# Designing a nanobody against a MarR-type protein

The target is an HTH marR-type domain-containing protein from Sphingomonadales.

Target sequence: MMIDIEIREILEADIAFHSKFGMNFIRPEAKIMFLLKQNGPLSIKETMSFLDLSYRGFYILMRRMIEKGHVYVKADDSDGRVKRLVLAESIMDCS

Starting nanobody, numbered sequentially along its chain: QVQLQESGGGLVQAGGSLRLSCAASGNISNLFSIGWYRQAPGKEREFVAAILRDGSTFYADSVKGRFTISRDNAKNTVYLQMNSLKPEDTAVYYCASPLLGYWGQGTQVTVSS

Modelled complex:
């Protein structure tokens, strides 16, 4: 799926805002959801690598998102040692 | 408004080394994490390595100990040093920021036995 250019612009503004003021205006949960929507399931390592979150901050957030049913963890079909974070399809496709 | 351009690919014998470069340009090109992905013919694209703005690094298990990612902030360039290359490392290598949807055009690495 192609990135929505307006969402990229908002994310870039948030990066610039953080660079200038040391704070973000986009919630990190939204960034995780967008990353997974844009790229499909990603390993835990990949997800952390592209969000500029500390290890501790990421795991606290991930646990909270799992508890709310926004994402879940799935073992990779081709390599069961690799865990992937997956955007909940029932949330996206809910009737 | 960021452009990513890979270079440094080529043909190398097994056991050899190559260094890939990813030059980033544009208005926020030095403000986000950069990663390397690779794709061999007939296979899905796979994560190789990433470097965060704070210098933290991550590697796929298949390359850990052989590949090193680094960044030169003065040149706004991210490097992938690839040592002890194997034929299985043959692929097109891409630098990327997947959150923002920035991807380079790719550079071919071919490792012959």
């Amino acid at each position: 799926m192609m990135i929505d250019i307006e969402i990229r612009e908002i994310l870039e503004a948030d990066i610039a805002f953080h660079s200038k003021f040391g704070m973000n205006f986009i919630r990190p949960e939204a960034k995780i959801m967008f990353l997974l929507k844009q790229n499909g399931p990603l390993s835990i390592k990949e997800t952390m690598s592209f969000l500029d979150l500390s290890y501790r901050g990421f795991y606290i957030l991930m646990r909270r998102m799992i508890e709310k049913g926004h994402v879940y963890v799935k073992a990779d079909d081709s390599d069961g040692r690799v865990k992937r974070l997956v955007l909940a399809e029932s949330i996206m496709d809910c009737s | 408004q960021v452009q990513l351009q890979e270079s440094g690919g080529g043909l190398v014998q097994a056991g050899g080394s190559l260094r890939l470069s990813c030059a980033a340009s544009g208005n926020i090109s030095n403000l986000f994490s950069i990663g390397w992905y690779r794709q061999a013919p007939g296979k899905e694209r796979e994560f190789v390595a990433a470097i965060l703005r704070d210098g933290s690094t991550f590697y796929a298990d298949s390359v850990k100990g052989r590949f090193t990612i680094s960044r030169d902030n003065a040149k706004n360039t991210v490097y992938l040093q690839m040592n002890s290359l194997k034929p299985e490392d043959t692929a097109v290598y891409y630098c990327a920021s997947p959150l923002l949807g920035y991807w380079g055009q790719g550079t071919q690495v071919t490792v012959s036995s």

All structures and outcomes here are computed predictions, untested by experiment.

1. Should I prioritize leucine 100 to tryptophan, in the binder's CDR3? No particular reason; predicted binding is about unchanged, so the starting design remains the current lead. The larger ring keeps leucine's contacts and adds packing against target Arg8 and Glu12, but binder Tyr102 loses its hold on Glu12, perhaps cancelling the gain.

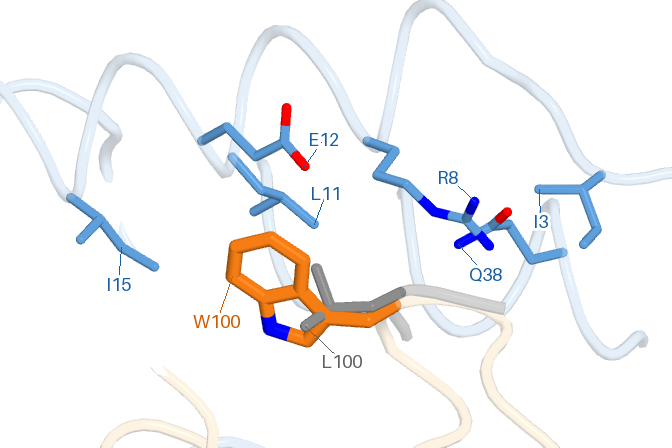
Leucine 100 (gray) to tryptophan (orange), with target Arg8, Leu11, Glu12 and Ile15 in blue. The close-ups each come from a single predicted structure, whose polar contacts are dashed; the text goes by what most predictions agree on, which may be fewer bonds.

2. Are tyrosine 59 to glutamine in CDR2 and proline 98 to glutamine in CDR3 likely to make the binder stickier? No, it is predicted to be far less sticky. The original residues make backbone hydrogen bonds to target Lys45 and Asn39 respectively, and Pro98 rests against target Phe50. The mutant cannot be placed reliably, and neither replacement can be blamed alone.

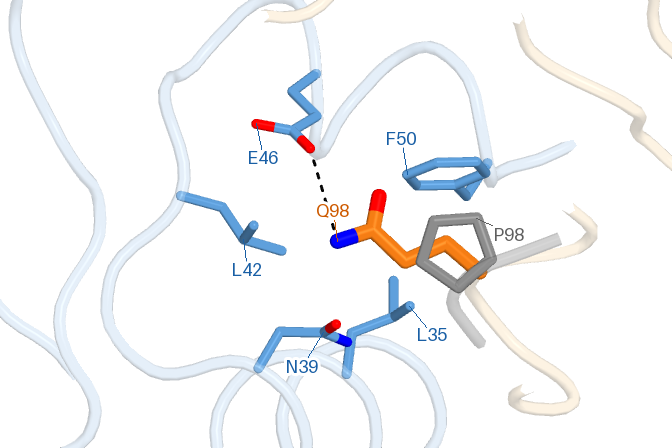
Proline 98 to glutamine, near target Asn39 and Phe50.

3. Which binds more tightly, the current lead or its CDR2 mutant, aspartate 54 to threonine? The mutant is predicted to, and it becomes the current lead. Neither residue touches the target consistently, so contacts do not explain the gain.

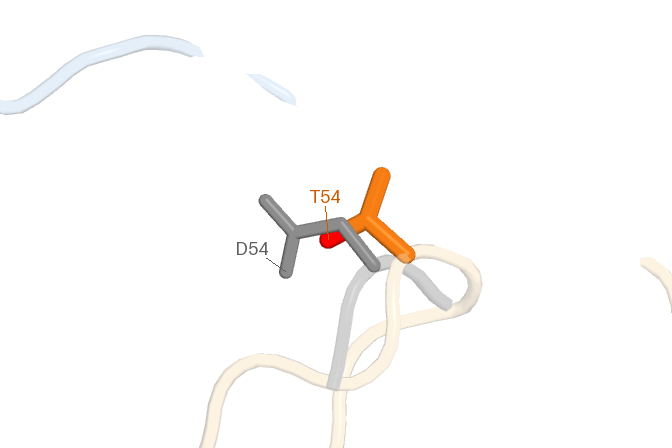
Aspartate 54 to threonine, with no target residue close enough to draw.

4. Should I prioritize leucine 100 to tryptophan now that Thr54 is present? No; predicted binding falls sharply. Tryptophan again reaches target Glu12, but binder Ile28 and Leu31 lose packing on target Glu12 and Ile15, and binder Glu44 approaches the like-charged target Asp76. A replacement tolerated in one background can apparently be costly in another.

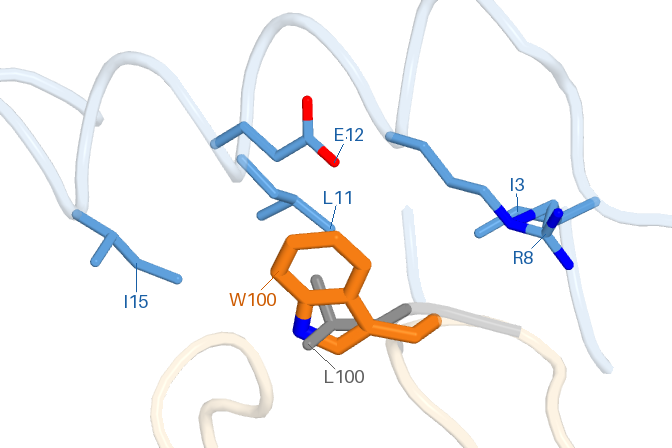
Leucine 100 to tryptophan, beside target Arg8, Leu11, Glu12 and Ile15.

5. Is leucine 99 to serine, in CDR3, likely to make the binder stickier? No, the prediction is far less sticky. Leucine lies against target Leu11 and Leu35. Small, polar serine probably cannot fill that greasy patch, and no dependable binding arrangement emerges.

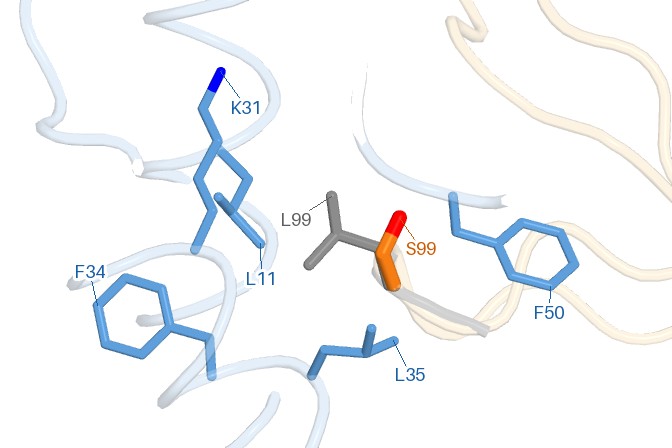
Leucine 99 to serine, overlaid on the earlier pose near target Leu11 and Leu35.

6. Compare isoleucine 28 to valine, in CDR1, with the current lead: which binds more tightly? The current lead is predicted to. Isoleucine reaches target Glu12 and Ile15, whereas valine, one carbon smaller, makes no lasting contact. Reach seems to matter here.

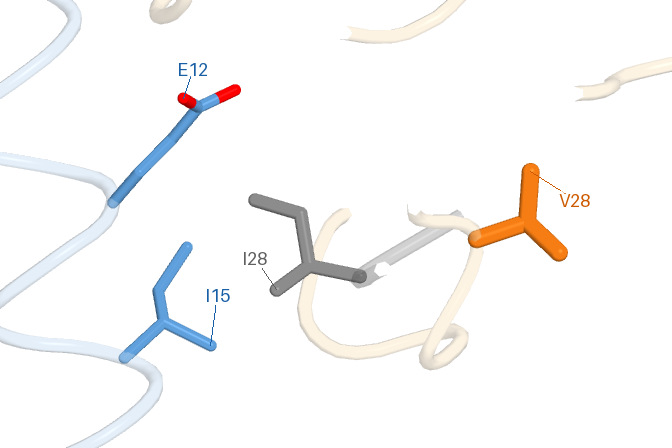
Isoleucine 28 to valine, with target Glu12 and Ile15.

7. Should I prioritize phenylalanine 58 to tryptophan in CDR2 with tyrosine 102 to phenylalanine in CDR3? No; predicted binding drops steeply. Phe58 lies on target Met48 and Ser49, while Tyr102 hydrogen-bonds to target Glu12. Either the bulkier ring or the missing hydroxyl could be responsible, but the mutant's placement is too uncertain to tell.

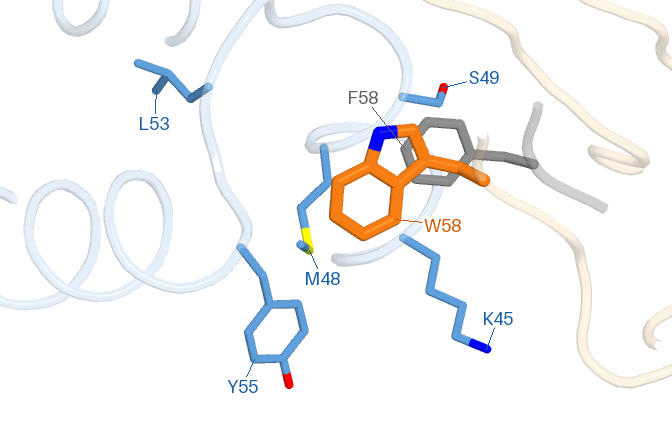
Phenylalanine 58 to tryptophan, near target Lys45, Met48 and Ser49.

8. Are isoleucine 34 to arginine, in CDR1, and proline 98 to tryptophan likely to make the binder stickier? No, it is expected to be much less sticky. Ile34 grazes target Phe50, and Pro98 sits against it. Two large side chains may crowd this region, though the mutant yields no trustworthy complex and their effects cannot be separated.

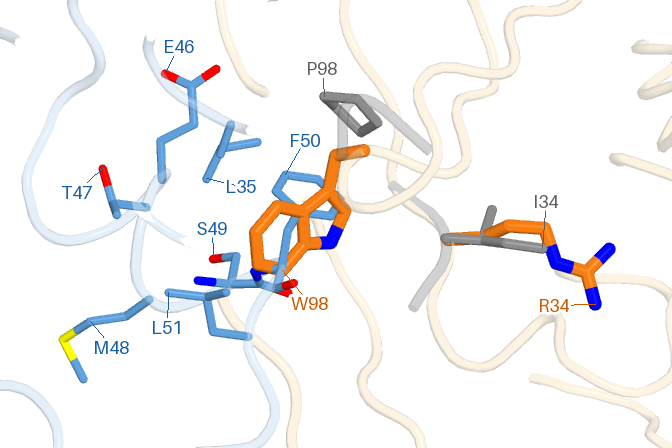
Proline 98 to tryptophan and isoleucine 34 to arginine, overlaid on the earlier pose around target Glu46 and Phe50.

9. Which binds more tightly, the current lead or a CDR2 mutant combining leucine 52 to arginine with threonine 54 to serine? The mutant is predicted to, and both replacements carry forward. Leucine only rests on target Ser49; arginine hydrogen-bonds to the backbone of target Met48, Leu51 and Leu53. Its several donors suit backbone carbonyls, a plausible source of the gain, although Ser54, with no stable contact, may contribute.

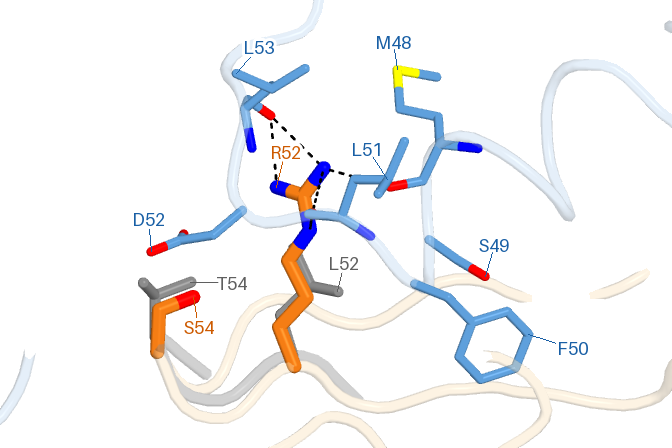
Leucine 52 to arginine and threonine 54 to serine, beside target Met48 through Leu53.

10. Should I prioritize leucine 99 to tryptophan? No; computed binding falls greatly. The ring adds contacts with target Lys31, Phe50 and Leu51, but the backbone hydrogen bond to target Gln38 disappears, and binder Tyr37, Phe47 and Ala50 all lose their packing on Phe50. Disturbing that cluster probably outweighs the additions.

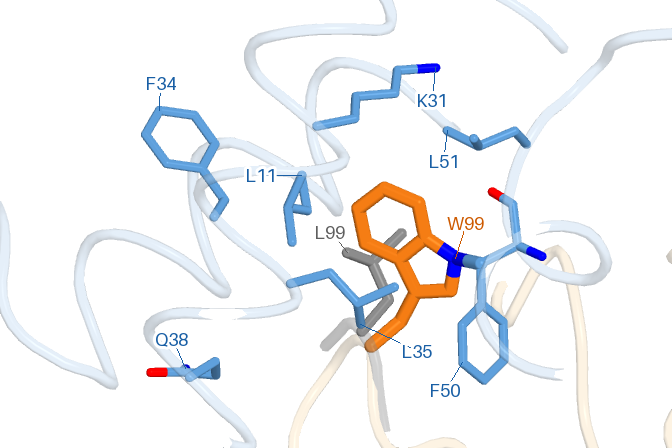
Leucine 99 to tryptophan, among target Leu11, Lys31, Leu35, Phe50 and Leu51.

11. Is arginine 53 to serine, in CDR2, likely to make the binder stickier? No, predicted binding is much the same, and Arg53 stays. Arginine only brushes target His18 and Asp52, so little seems lost when serine makes no regular contact.

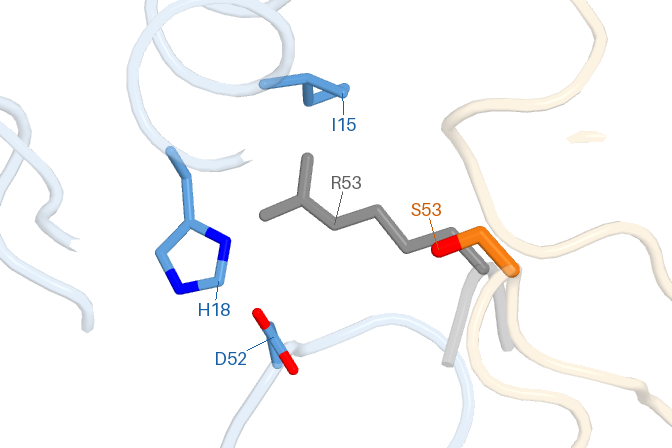
Arginine 53 to serine, with target His18 and Asp52.

12. Compare serine 33 to lysine, in CDR1, plus tyrosine 102 to aspartate with the current lead: which binds more tightly? The current lead, by a wide predicted margin. Lys33 forms a salt bridge with target Asp52, and Asp102 another with target Arg8. However, tyrosine's hydrogen bond to target Glu12 goes, as do backbone bonds from binder Leu99 and Gly101 to target Gln38 and Arg8. The new charge pairs apparently fail to compensate.

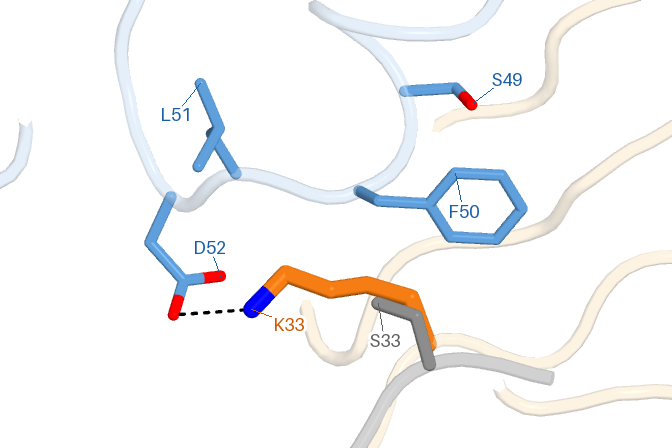
Serine 33 to lysine, near target Phe50, Leu51 and Asp52.

13. Should I prioritize proline 98 to serine? No; predicted binding falls. Serine loses the backbone hydrogen bond to target Asn39 and only skims target Phe50, which also loses its packing with binder Tyr37, Phe47 and Ala50. Proline's rigid ring may keep this region organized.

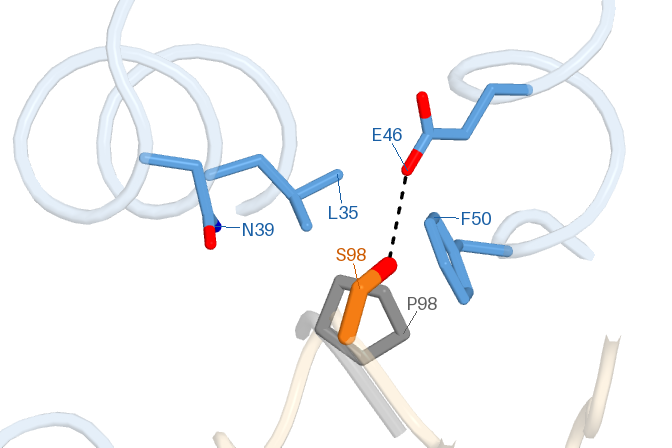
Proline 98 to serine, with target Asn39, Glu46 and Phe50.

14. Is tyrosine 102 to glutamate likely to make the binder stickier? No, it is modelled as less sticky. Glutamate forms a salt bridge with target Arg8, but gives up the hydrogen bond to target Glu12, and binder Gly101 loses its backbone bond to Arg8. The same trade appears with aspartate, suggesting that an acid substitutes poorly for tyrosine here.

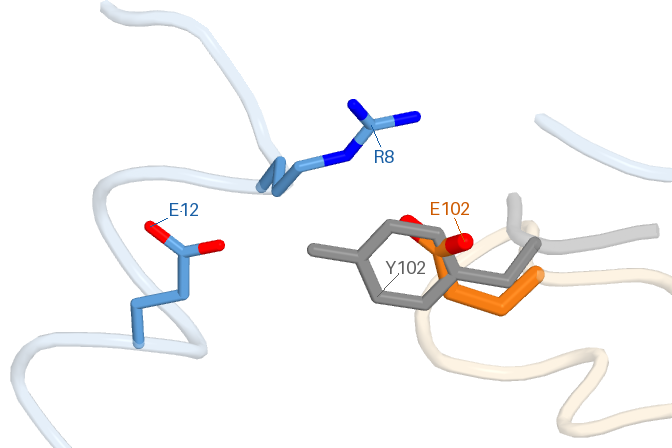
Tyrosine 102 to glutamate, beside target Arg8 and Glu12.

15. Which binds more tightly, the current lead or its CDR1 mutant, glycine 35 to aspartate? The current lead is predicted to, by far. Glycine sits just within reach of target Phe50. Aspartate probably puts bulk and charge where that ring needs room, though the mutant gives no reliable structure to confirm this.

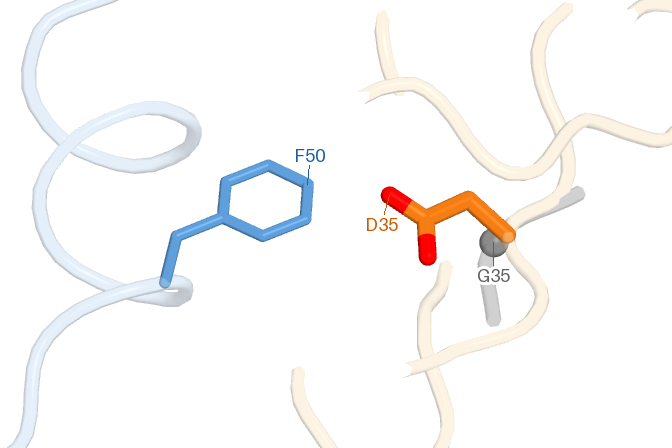
Glycine 35 to aspartate, next to target Phe50.

16. Should I prioritize isoleucine 34 to proline? No; expected binding drops sharply. Isoleucine hardly contacts target Phe50, yet with proline that ring loses its packing against binder Tyr37, Phe47 and Ala50. Proline may distort the strand supporting this surface.

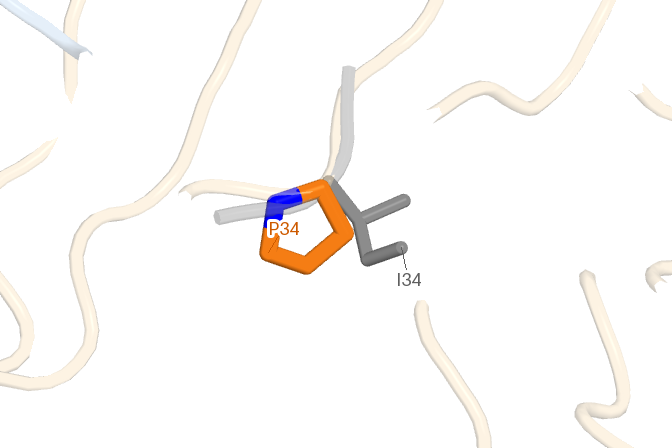
Isoleucine 34 to proline, with no target residue near enough to show.

17. Is phenylalanine 58 to leucine likely to make the binder stickier? No, the prediction is less sticky. Phenylalanine spans target Lys45, Met48 and Ser49, while leucine reaches only Ser49. Neighbors gain some packing, but a broad, flat ring seems to fit better.

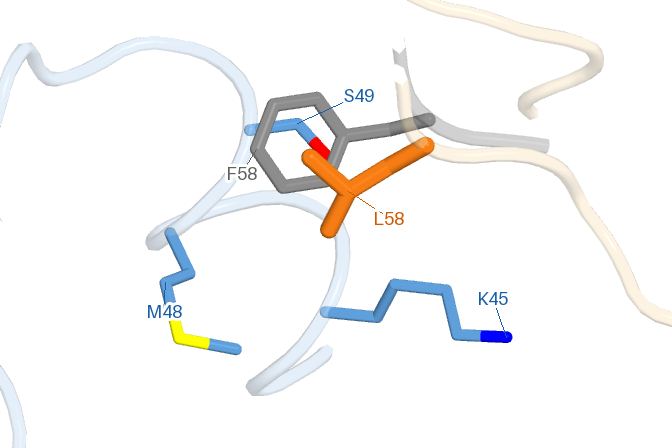
Phenylalanine 58 to leucine, with target Lys45, Met48 and Ser49.

18. Compare tyrosine 59 to phenylalanine with the current lead: which binds more tightly? Neither; their predictions look equivalent, and Tyr59 stays. Both keep the backbone hydrogen bond to target Lys45, which does not need the hydroxyl.

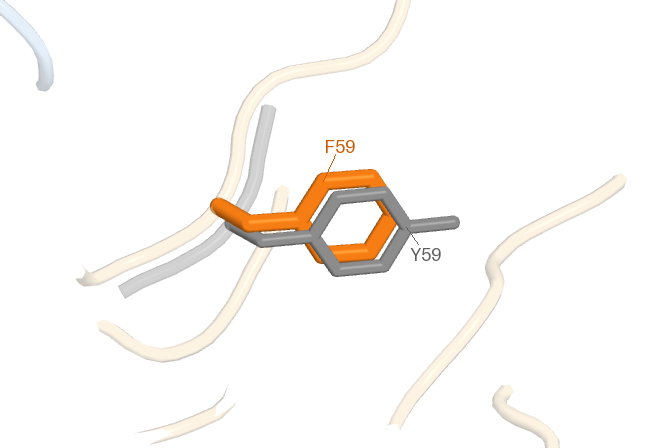
Tyrosine 59 to phenylalanine, with no target residue within drawing range.

19. Should I prioritize phenylalanine 32 to leucine, in CDR1? Yes; predicted binding rises, and this mutant becomes the current lead. Both side chains merely graze target Ile15, but binder Ile28 now packs against it, and binder Arg53 hydrogen-bonds to target His18. The benefit may be indirect, with leucine letting the loops settle closer.

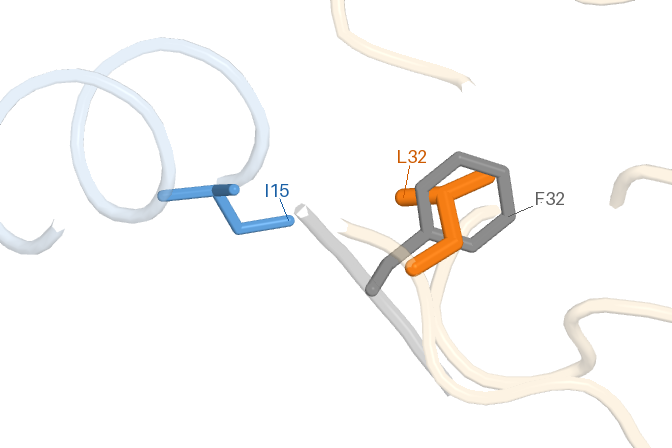
Phenylalanine 32 to leucine, near target Ile15.

The best design overall carries phenylalanine 32 to leucine, leucine 52 to arginine and aspartate 54 to serine, by way of threonine. It is predicted to bind far better than the starting nanobody.

Final sequence: QVQLQESGGGLVQAGGSLRLSCAASGNISNLLSIGWYRQAPGKEREFVAAIRRSGSTFYADSVKGRFTISRDNAKNTVYLQMNSLKPEDTAVYYCASPLLGYWGQGTQVTVSS

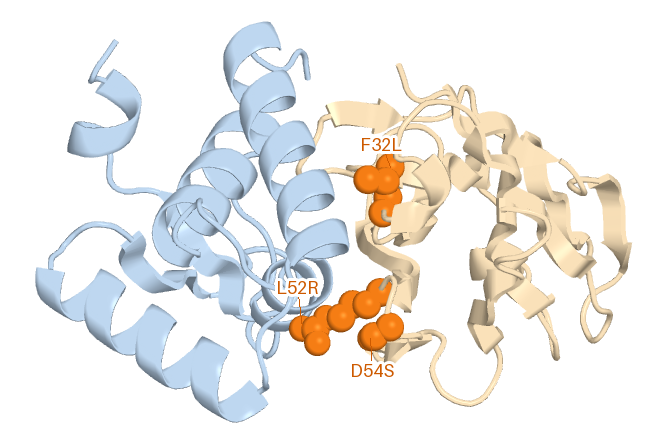
The final complex, with the target pale blue, the binder pale orange and side chains that differ from the start as orange spheres.

The predictions favor a binder that surrounds target Phe50 with aromatic Tyr37 and Phe47, small Ser33 and Ala50, and rigid Pro98. Every mutant that loses the packing by Tyr37, Phe47 and Ala50 fares worse. Nearby, they favor keeping binder Ile34 and Gly35, avoiding proline at the first and aspartate at the second.

Around the target helix bearing Arg8, Leu11, Glu12 and Ile15, they favor medium-sized hydrophobic side chains on the binder: isoleucine at 28 and leucine at 99 and 100. Position 99 tolerates neither serine nor tryptophan, and tryptophan at 100 is neutral at best. Tyrosine suits position 102 better than an acid, even one that gains a salt bridge.

Along target Lys45 to Leu53, the favored binder offers a phenylalanine ring at 58 and hydrogen bonds to the target backbone from Arg52, tested only together with Ser54. Finally, the predicted gains from leucine at 32 and from a small, neutral residue at 54 suggest that binder positions with little direct contact also deserve attention.